# Reading a minibinder's interface with pyrrolidone-carboxylate peptidase

The target is bacterial pyrrolidone-carboxylate peptidase, an enzyme that removes pyroglutamate from the start of peptides.

Target sequence: MKRNIWLMPYSNFSGGNYNPSKGLAIQIREALRQKSSAEKQYICRIKRVGVNIYDADEAVDEVEFLDNSGQFQIDVVIAVGLEESLEALFKFEHTGSAARNDIGEQYDLYGRSVGEELKEYGKKIQGRVAGWYSNERVCNLVKACEKKAGQNSDSPGAGSYLCGYMTEKLAASQTLTNKGFFIHTKSYSPTEADPDRNKAGLLIADFIESFCDLN

Its site includes a strand running through Arg45, Ile46 and Lys47, the basic helix residues Lys22, Arg29 and Arg33, and a largely hydrophobic patch of Trp6, Phe65, Leu66 and Phe72.

Starting binder, 69 residues: MDYTLILESKNPEYRLELRREYDEDGDKYYVAVVFNREDNSPVISIDGSDTLDEAIDLYNKVREIFKGV

Modelled complex:
Amino acid sequence: MKRNIWLMPYSNFSGGNYNPSKGLAIQIREALRQKSSAEKQYICRIKRVGVNIYDADEAVDEVEFLDNSGQFQIDVVIAVGLEESLEALFKFEHTGSAARNDIGEQYDLYGRSVGEELKEYGKKIQGRVAGWYSNERVCNLVKACEKKAGQNSDSPGAGSYLCGYMTEKLAASQTLTNKGFFIHTKSYSPTEADPDRNKAGLLIADFIESFCDLN
Amino acid sequence: MDYTLILESKNPEYRLELRREYDEDGDKYYVAVVFNREDNSPVISIDGSDTLDEAIDLYNKVREIFKGV
Repeated sequence: MKRNIWLMPYSNFSGGNYNPSKGLAIQIREALRQKSSAEKQYICRIKRVGVNIYDADEAVDEVEFLDNSGQFQIDVVIAVGLEESLEALFKFEHTGSAARNDIGEQYDLYGRSVGEELKEYGKKIQGRVAGWYSNERVCNLVKACEKKAGQNSDSPGAGSYLCGYMTEKLAASQTLTNKGFFIHTKSYSPTEADPDRNKAGLLIADFIESFCDLN
Repeated sequence: MDYTLILESKNPEYRLELRREYDEDGDKYYVAVVFNREDNSPVISIDGSDTLDEAIDLYNKVREIFKGV
């Protein structure tokens, strides 16, 4: 049995800096390789996503194209973004943001007018909730994983512009809404043996294994 | 060019290439790229594999999507 895992870490917004999201994705892939056997193989691919809405759109469109092609089926998609002040190792996001950006886009992702109304609603407009959040078994796996990561409260929303956008895009996708996840990660040390990054990688790989076993 | 060509399709409508590239950190990865042969315009670029076996599997899947279309 082959399980296809698609990881999408955001790149850094400044060149040459350490990238915690990519580092975590590599750690998850390594942990999945250690779990793989002749009977159950995890094929994990990492697509780094530029910090802009066009690269985010392209990444999701690519995954949807492959998954709908009949030649390739993706079991799990996980996008990863940095939350510098996060005290937990990571947390899952279940609710996106309908807003496209702060610079006066007239329409949201659903074609609704957001001109002056968006400026008034910016703090109050919540986007779509991921389909997996309505699945009790999946929610229990997420909560168990988050508890081990030190995240004890439910996230109120993905928050920031690009992280909220990616979460919204995954939640709105008919193909991905039940198997696409956004994870905020803390900043890890750039050292090769950061124990927090190693633990985070193992925890998320354990989550992926458990999620795949439900389906 | 900062890539190595590994495989290339012979499909008359689409040129599919499997390339080996390096990212800004110097890490190796493989990419499957599809071009329209008529005008050499890019159609899709799919990456994410860092082992040759996984990359060949991805390349073959993409080739099946684009056979005869």

All structures and outcomes here are computed, not measured, and real binding may differ. Each step changes the binder and is compared with the reference, the best design so far.

## Step 1: Leu58→Glu and Ile65→Val

Problem: In the binder's helix, Leu58 rests against target Arg45, and Ile65 against target Phe65, Ser69 and Gln71. Is a variant with Glu58 and Val65 predicted to bind more strongly?

Solution: No, it appears to bind more weakly, and has no reliable pose. Both changes remove hydrophobic surface, a plausible cause, though their effects cannot be separated.

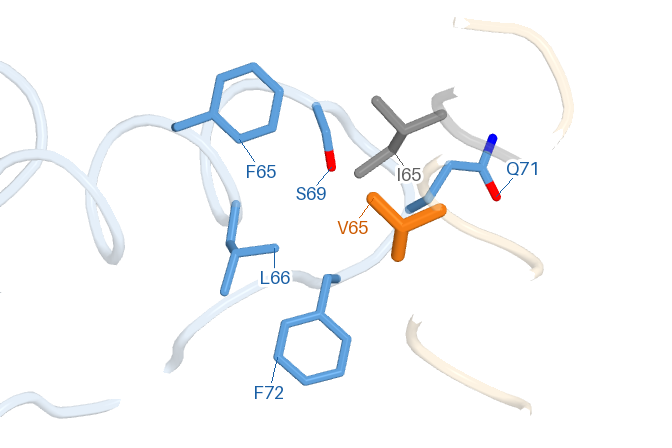
Ile65→Val, with the old side chain gray, the new one orange, and target residues including Phe65, Ser69 and Gln71 blue. In every panel, a dashed line is a polar contact in that particular model; the text goes by what most predictions agree on, which may be fewer bonds.

## Step 2: Asp25→Ala and Asp27→Thr

Problem: Loop residue Asp25 and strand residue Asp27 both form salt bridges with target Lys22. Hypothetically, would these changes make binding worse or better?

Solution: Worse, by prediction, and the binder's placement becomes uncertain. Two of the three acids around that lysine are gone, probably weakening a charged anchor.

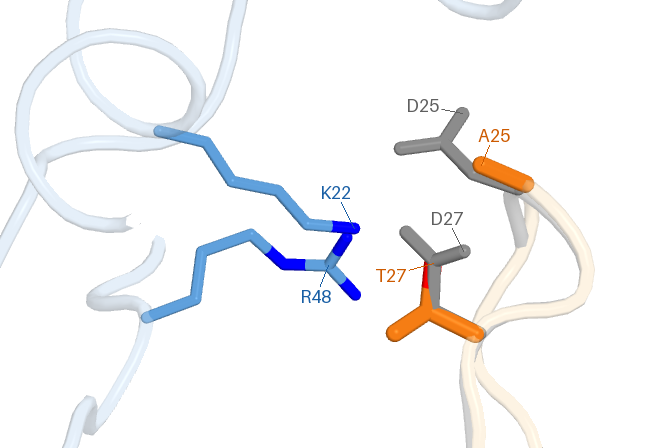
Asp25→Ala and Asp27→Thr, overlaid on the earlier pose, with target Lys22 and Arg48.

## Step 3: Ile44→Val and Glu54→Met

Problem: Ile44, on the binder's fourth strand, touches target Phe65, while helix residue Glu54 makes a backbone hydrogen bond to target Arg45. Does the doubly changed variant outperform the reference in predicted binding?

Solution: No, it underperforms badly, with no trustworthy pose. Valine has less reach, and methionine removes an acid beside a basic surface; either could be responsible.

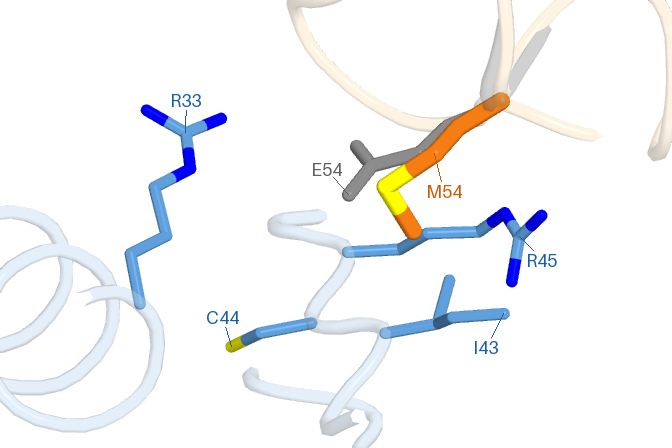
Glu54→Met, overlaid on the earlier pose, with target Arg33, Ile43 and Arg45.

## Step 4: Ser45→Ala

Problem: Ser45, also on the fourth strand, only grazes target Lys47 and Glu62. In the model, does alanine tighten or loosen the complex?

Solution: It tightens the modelled complex. Alanine grazes the same residues, and binder Glu24 now meets target Tyr110. The local contacts do not explain the gain. This variant becomes the reference.

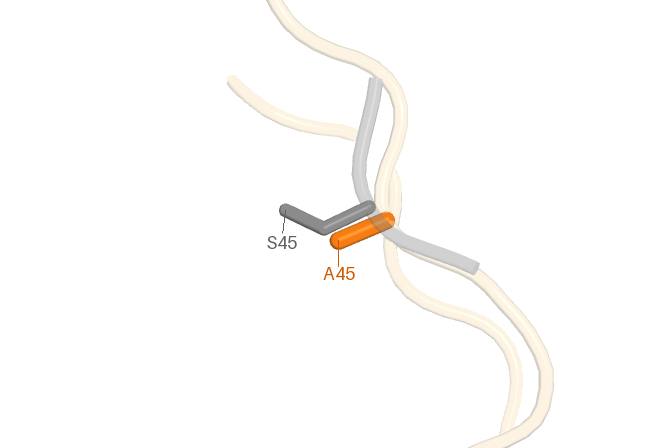
Ser45→Ala, with no target residue near enough to draw.

## Step 5: Phe66→Val

Problem: Binder Phe66, just past the helix, lies against target Phe65. What is valine likely to do to predicted binding?

Solution: Likely diminish it. Valine hardly reaches the target's ring, and binder Glu64 loses target Gln71. New contacts with target Tyr110 and Arg48 apparently cannot replace the aromatic packing.

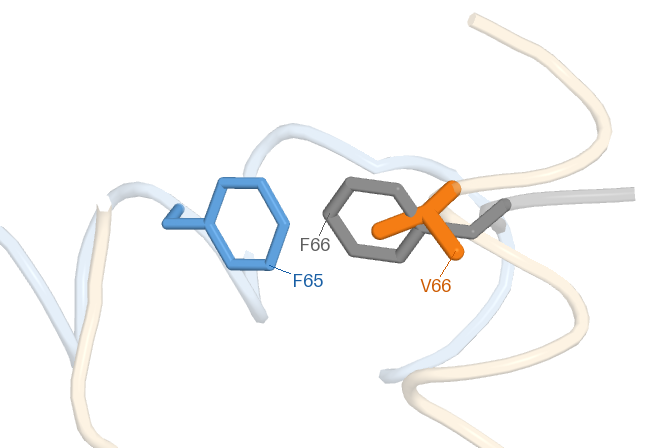
Phe66→Val beside target Phe65.

## Step 6: Gly48→Arg

Problem: Gly48, on the fourth strand, forms a backbone-to-backbone hydrogen bond with target Ile46. Claim: the arginine variant is a better predicted binder than the reference. Agree or disagree?

Solution: Disagree; it is predicted to bind far worse, and no convincing pose emerges. Arginine probably crowds the paired strands and brings positive charge to an already basic surface.

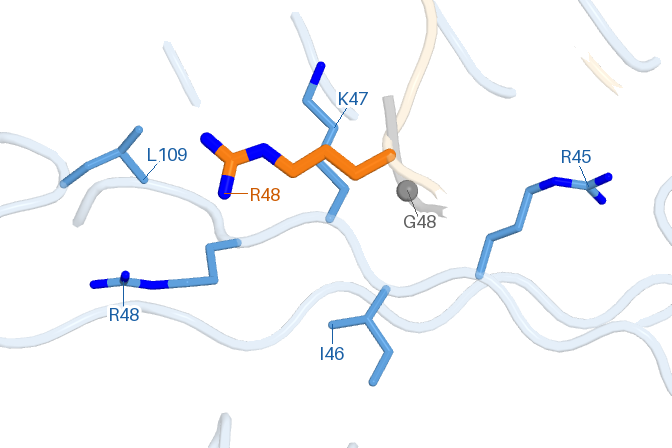
Gly48→Arg, overlaid on the earlier pose, with target Arg45, Ile46, Lys47 and Arg48.

## Step 7: Glu24→Ser

Problem: The binder's loop residue Glu24 leans on target Tyr110. Is the serine variant predicted to bind more strongly?

Solution: No, it appears weaker. Serine just brushes target Leu109. Other binder residues pick up Tyr110, but Asp50 loses its salt bridge to target Arg33, and Glu54 leaves target Ile43. The longer acid may help keep the binder seated.

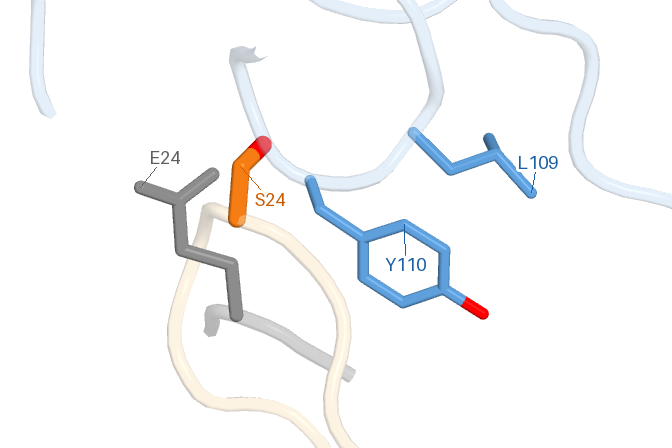
Glu24→Ser near target Leu109 and Tyr110.

## Step 8: Asp25→Glu

Problem: Asp25 pairs its charge with target Lys22. Hypothetically, would the longer glutamate make binding worse or better?

Solution: Worse, the model suggests. Glutamate keeps the salt bridge, touches target Asn17 and Asn19, and hydrogen-bonds to the latter's backbone. Further contacts appear elsewhere, although binder Glu54 loses target Ile43. These mostly added contacts leave the decline unexplained.

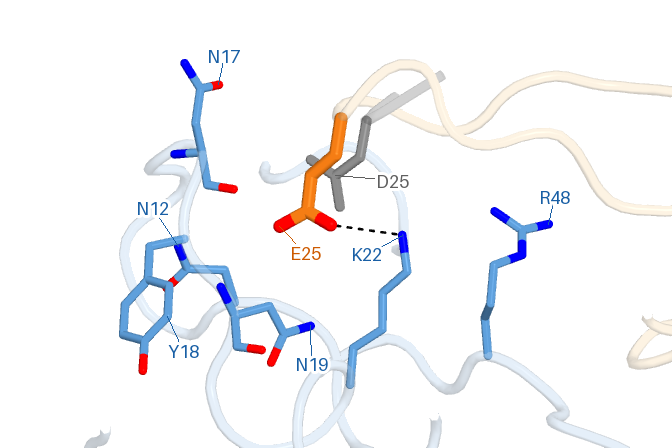
Asp25→Glu among target Asn17, Asn19 and Lys22.

## Step 9: Glu54→Asp and Lys61→Ser

Problem: In the reference's helix, Glu54 forms a salt bridge with target Arg33, touches Ile43 and makes a backbone hydrogen bond to Arg45. Binder Lys61 rests on target Phe72. Does shortening both outperform the reference in predicted binding?

Solution: Yes, it outperforms. Asp54 keeps the Ile43 and Arg45 contacts but not the salt bridge. Ser61 still touches Phe72 and adds a hydrogen bond to the backbone of target Gln71. Binder Leu58 gains target Leu66, while binder Asp57 loses its bridge to Arg45. Shorter side chains may let the helix settle closer, but neither change can be credited alone. Both enter the reference.

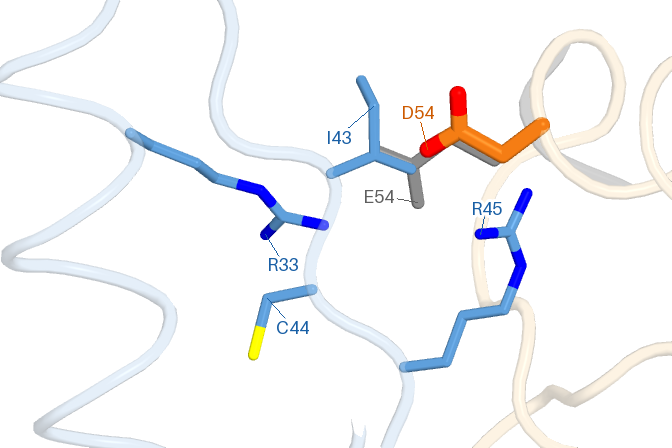
Glu54→Asp with target Arg33, Ile43 and Arg45.

## Step 10: Leu58→Arg and Phe66→Thr

Problem: Binder Leu58 now nestles against target Arg45, Leu66 and Phe72, and binder Phe66 against target Phe65. In the model, do these changes tighten or loosen the complex?

Solution: They greatly loosen the modelled complex, leaving no dependable pose. Arginine would put charge in a greasy patch beside another arginine, and threonine lacks the ring whose loss seemed costly in step 5. Both may contribute.

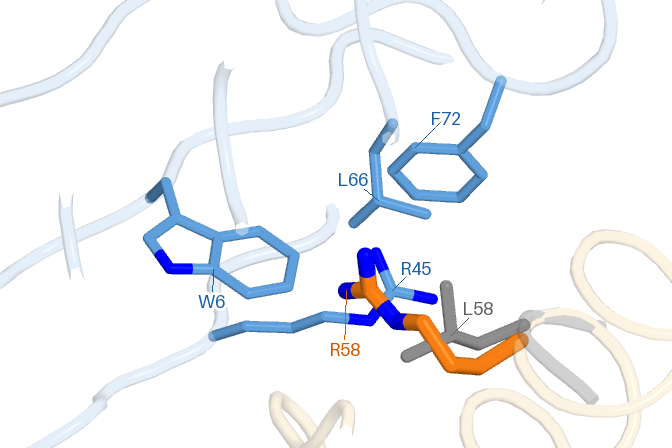
Leu58→Arg, overlaid on the earlier pose, with target Trp6, Arg45, Leu66 and Phe72.

## Step 11: Asp50→Thr

Problem: The binder's loop residue Asp50 forms salt bridges with target Arg29 and Arg33. What is threonine likely to do to predicted binding?

Solution: Likely nothing. Threonine hydrogen-bonds to Arg29, and binder Leu58 gains target Trp6. These may offset the lost bridges, so charge here seems dispensable. The reference keeps aspartate.

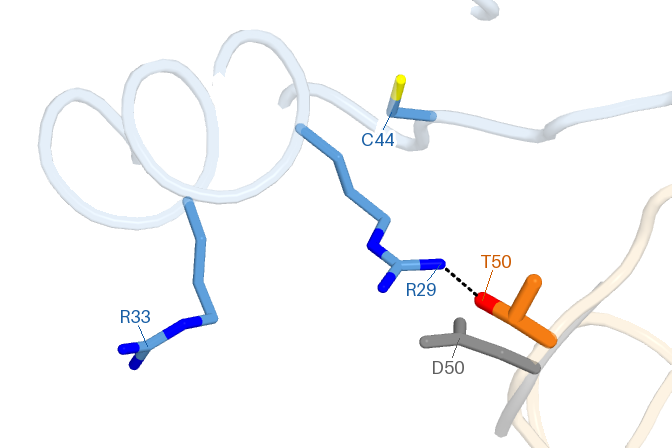
Asp50→Thr facing target Arg29 and Arg33.

## Step 12: Asp27→Asn

Problem: Asp27, on the binder's third strand, forms a salt bridge with target Lys22. Claim: the asparagine variant is the better predicted binder. Agree or disagree?

Solution: Disagree; it is expected to bind worse. Asparagine is similar in size but neutral, and scarcely meets the lysine, suggesting that the charge itself matters here.

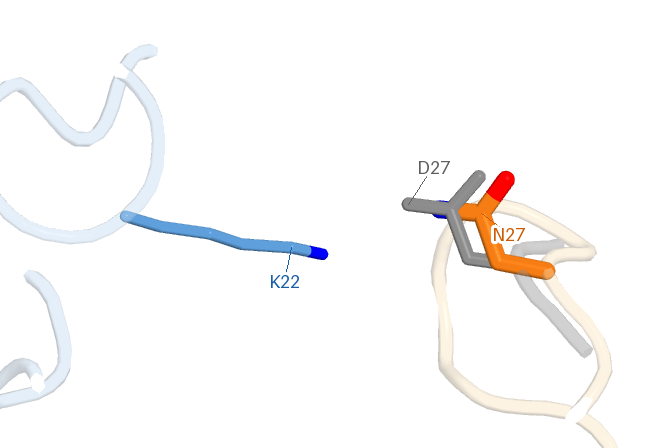
Asp27→Asn beside target Lys22.

## Step 13: Ile44→Phe

Problem: The binder's strand residue Ile44 sits against target Phe65. Is the phenylalanine variant predicted to bind more strongly?

Solution: Yes, it appears stronger. The ring contacts both target Phe65 and Glu62, and binder Leu58 gains target Trp6. A broader side chain probably covers this helix face more fully. Phe44 joins the reference.

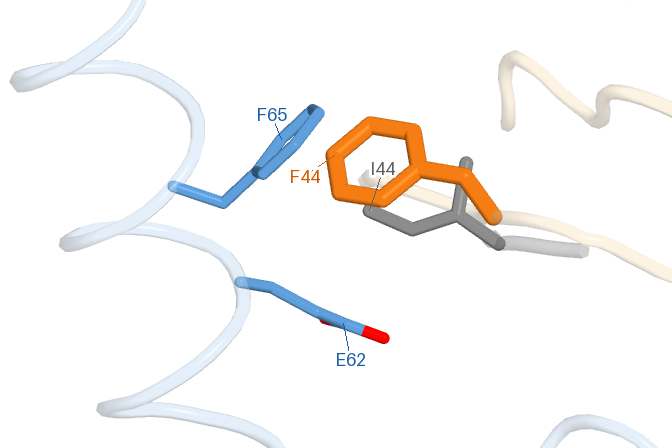
Ile44→Phe against target Glu62 and Phe65.

## Step 14: Tyr29→Lys

Problem: Tyr29, on the binder's third strand, has no lasting contact with the target. Hypothetically, would lysine make binding worse or better?

Solution: Neither, as modelled. Lysine makes no steady contact either, so the position probably contributes little. Tyrosine stays.

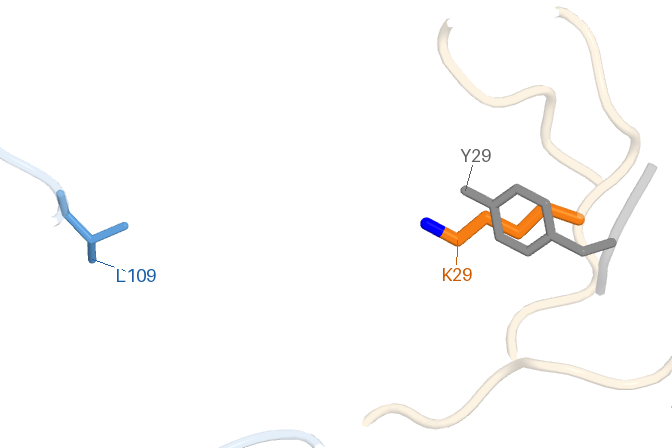
Tyr29→Lys near target Leu109.

## Step 15: Asp50→Asn and Asp57→Trp

Problem: Binder Asp50 bridges to target Arg29 and Arg33, and helix residue Asp57 now bridges to target Lys2. Does replacing both outperform the reference in predicted binding?

Solution: No, it underperforms by a wide margin, with no credible pose. Because position 50 tolerated neutral threonine, suspicion falls on the bulky Trp57, but neither change is tested alone.

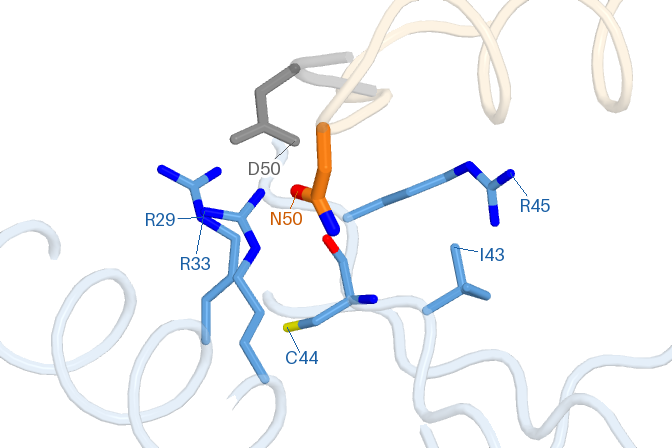
Asp50→Asn, overlaid on the earlier pose, with target Arg29 and Arg33.

## Step 16: Ala45→Pro

Problem: Ala45, on the fourth strand, now touches target Tyr110. In the model, does proline tighten or loosen the complex?

Solution: It loosens the modelled complex drastically, and the pose becomes uncertain. Proline lacks a backbone NH and restricts the chain, probably distorting the strand that meets the target.

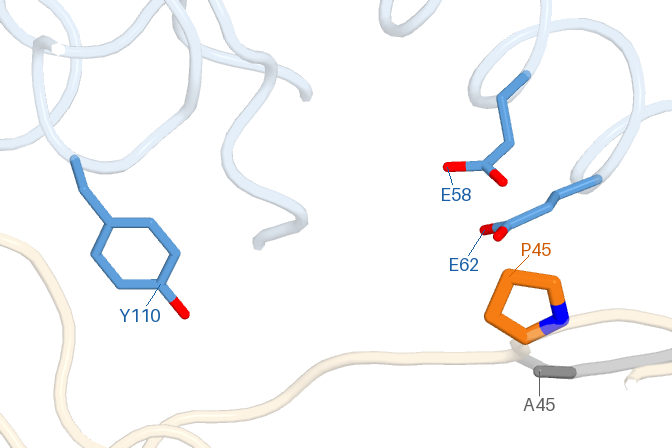
Ala45→Pro, overlaid on the earlier pose, with target Glu62 and Tyr110.

## What this target wants from a binder

The best design comes from step 13 and carries Ile44→Phe, Ser45→Ala, Glu54→Asp and Lys61→Ser. It is predicted to bind far better than the start, with a confidently modelled interface.

Final binder: MDYTLILESKNPEYRLELRREYDEDGDKYYVAVVFNREDNSPVFAIDGSDTLDDAIDLYNSVREIFKGV

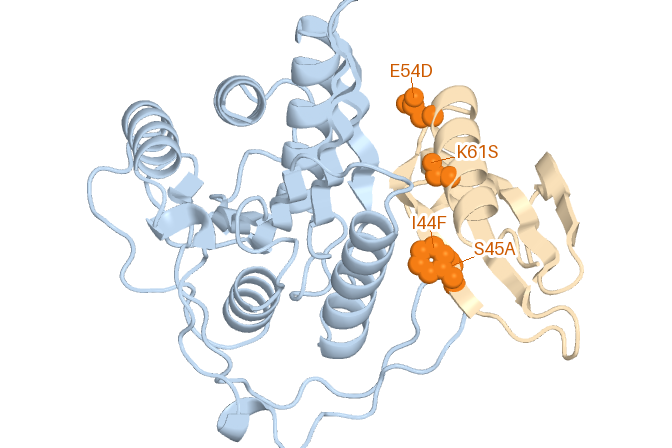
The final complex, with the target pale blue, the binder pale orange, and side chains that differ from the start as orange spheres.

The predictions favor a binder strand that pairs with the target's backbone at Ile46, with glycine at binder position 48 and alanine at 45. Beside it they favor hydrophobic cover: binder Phe44, Ile65 and Phe66 on target Phe65, and binder Leu58 among target Trp6, Leu66 and Phe72. The short Asp54 and Ser61 are favored as a pair.

They also favor acids facing the target's bases: binder Asp23, Asp25 and Asp27 around Lys22, and Glu24, which ends up bridging to Arg48. Binder position 50 tolerates threonine, and 29 tolerates lysine.

The changes to avoid, on these predictions, are arginine at binder position 48, proline at 45, a small side chain replacing Phe66 or Glu24, a longer acid at 25 and a neutral residue at 27. Charge at 58 and bulk at 57 are also suspect, though seen only alongside other changes.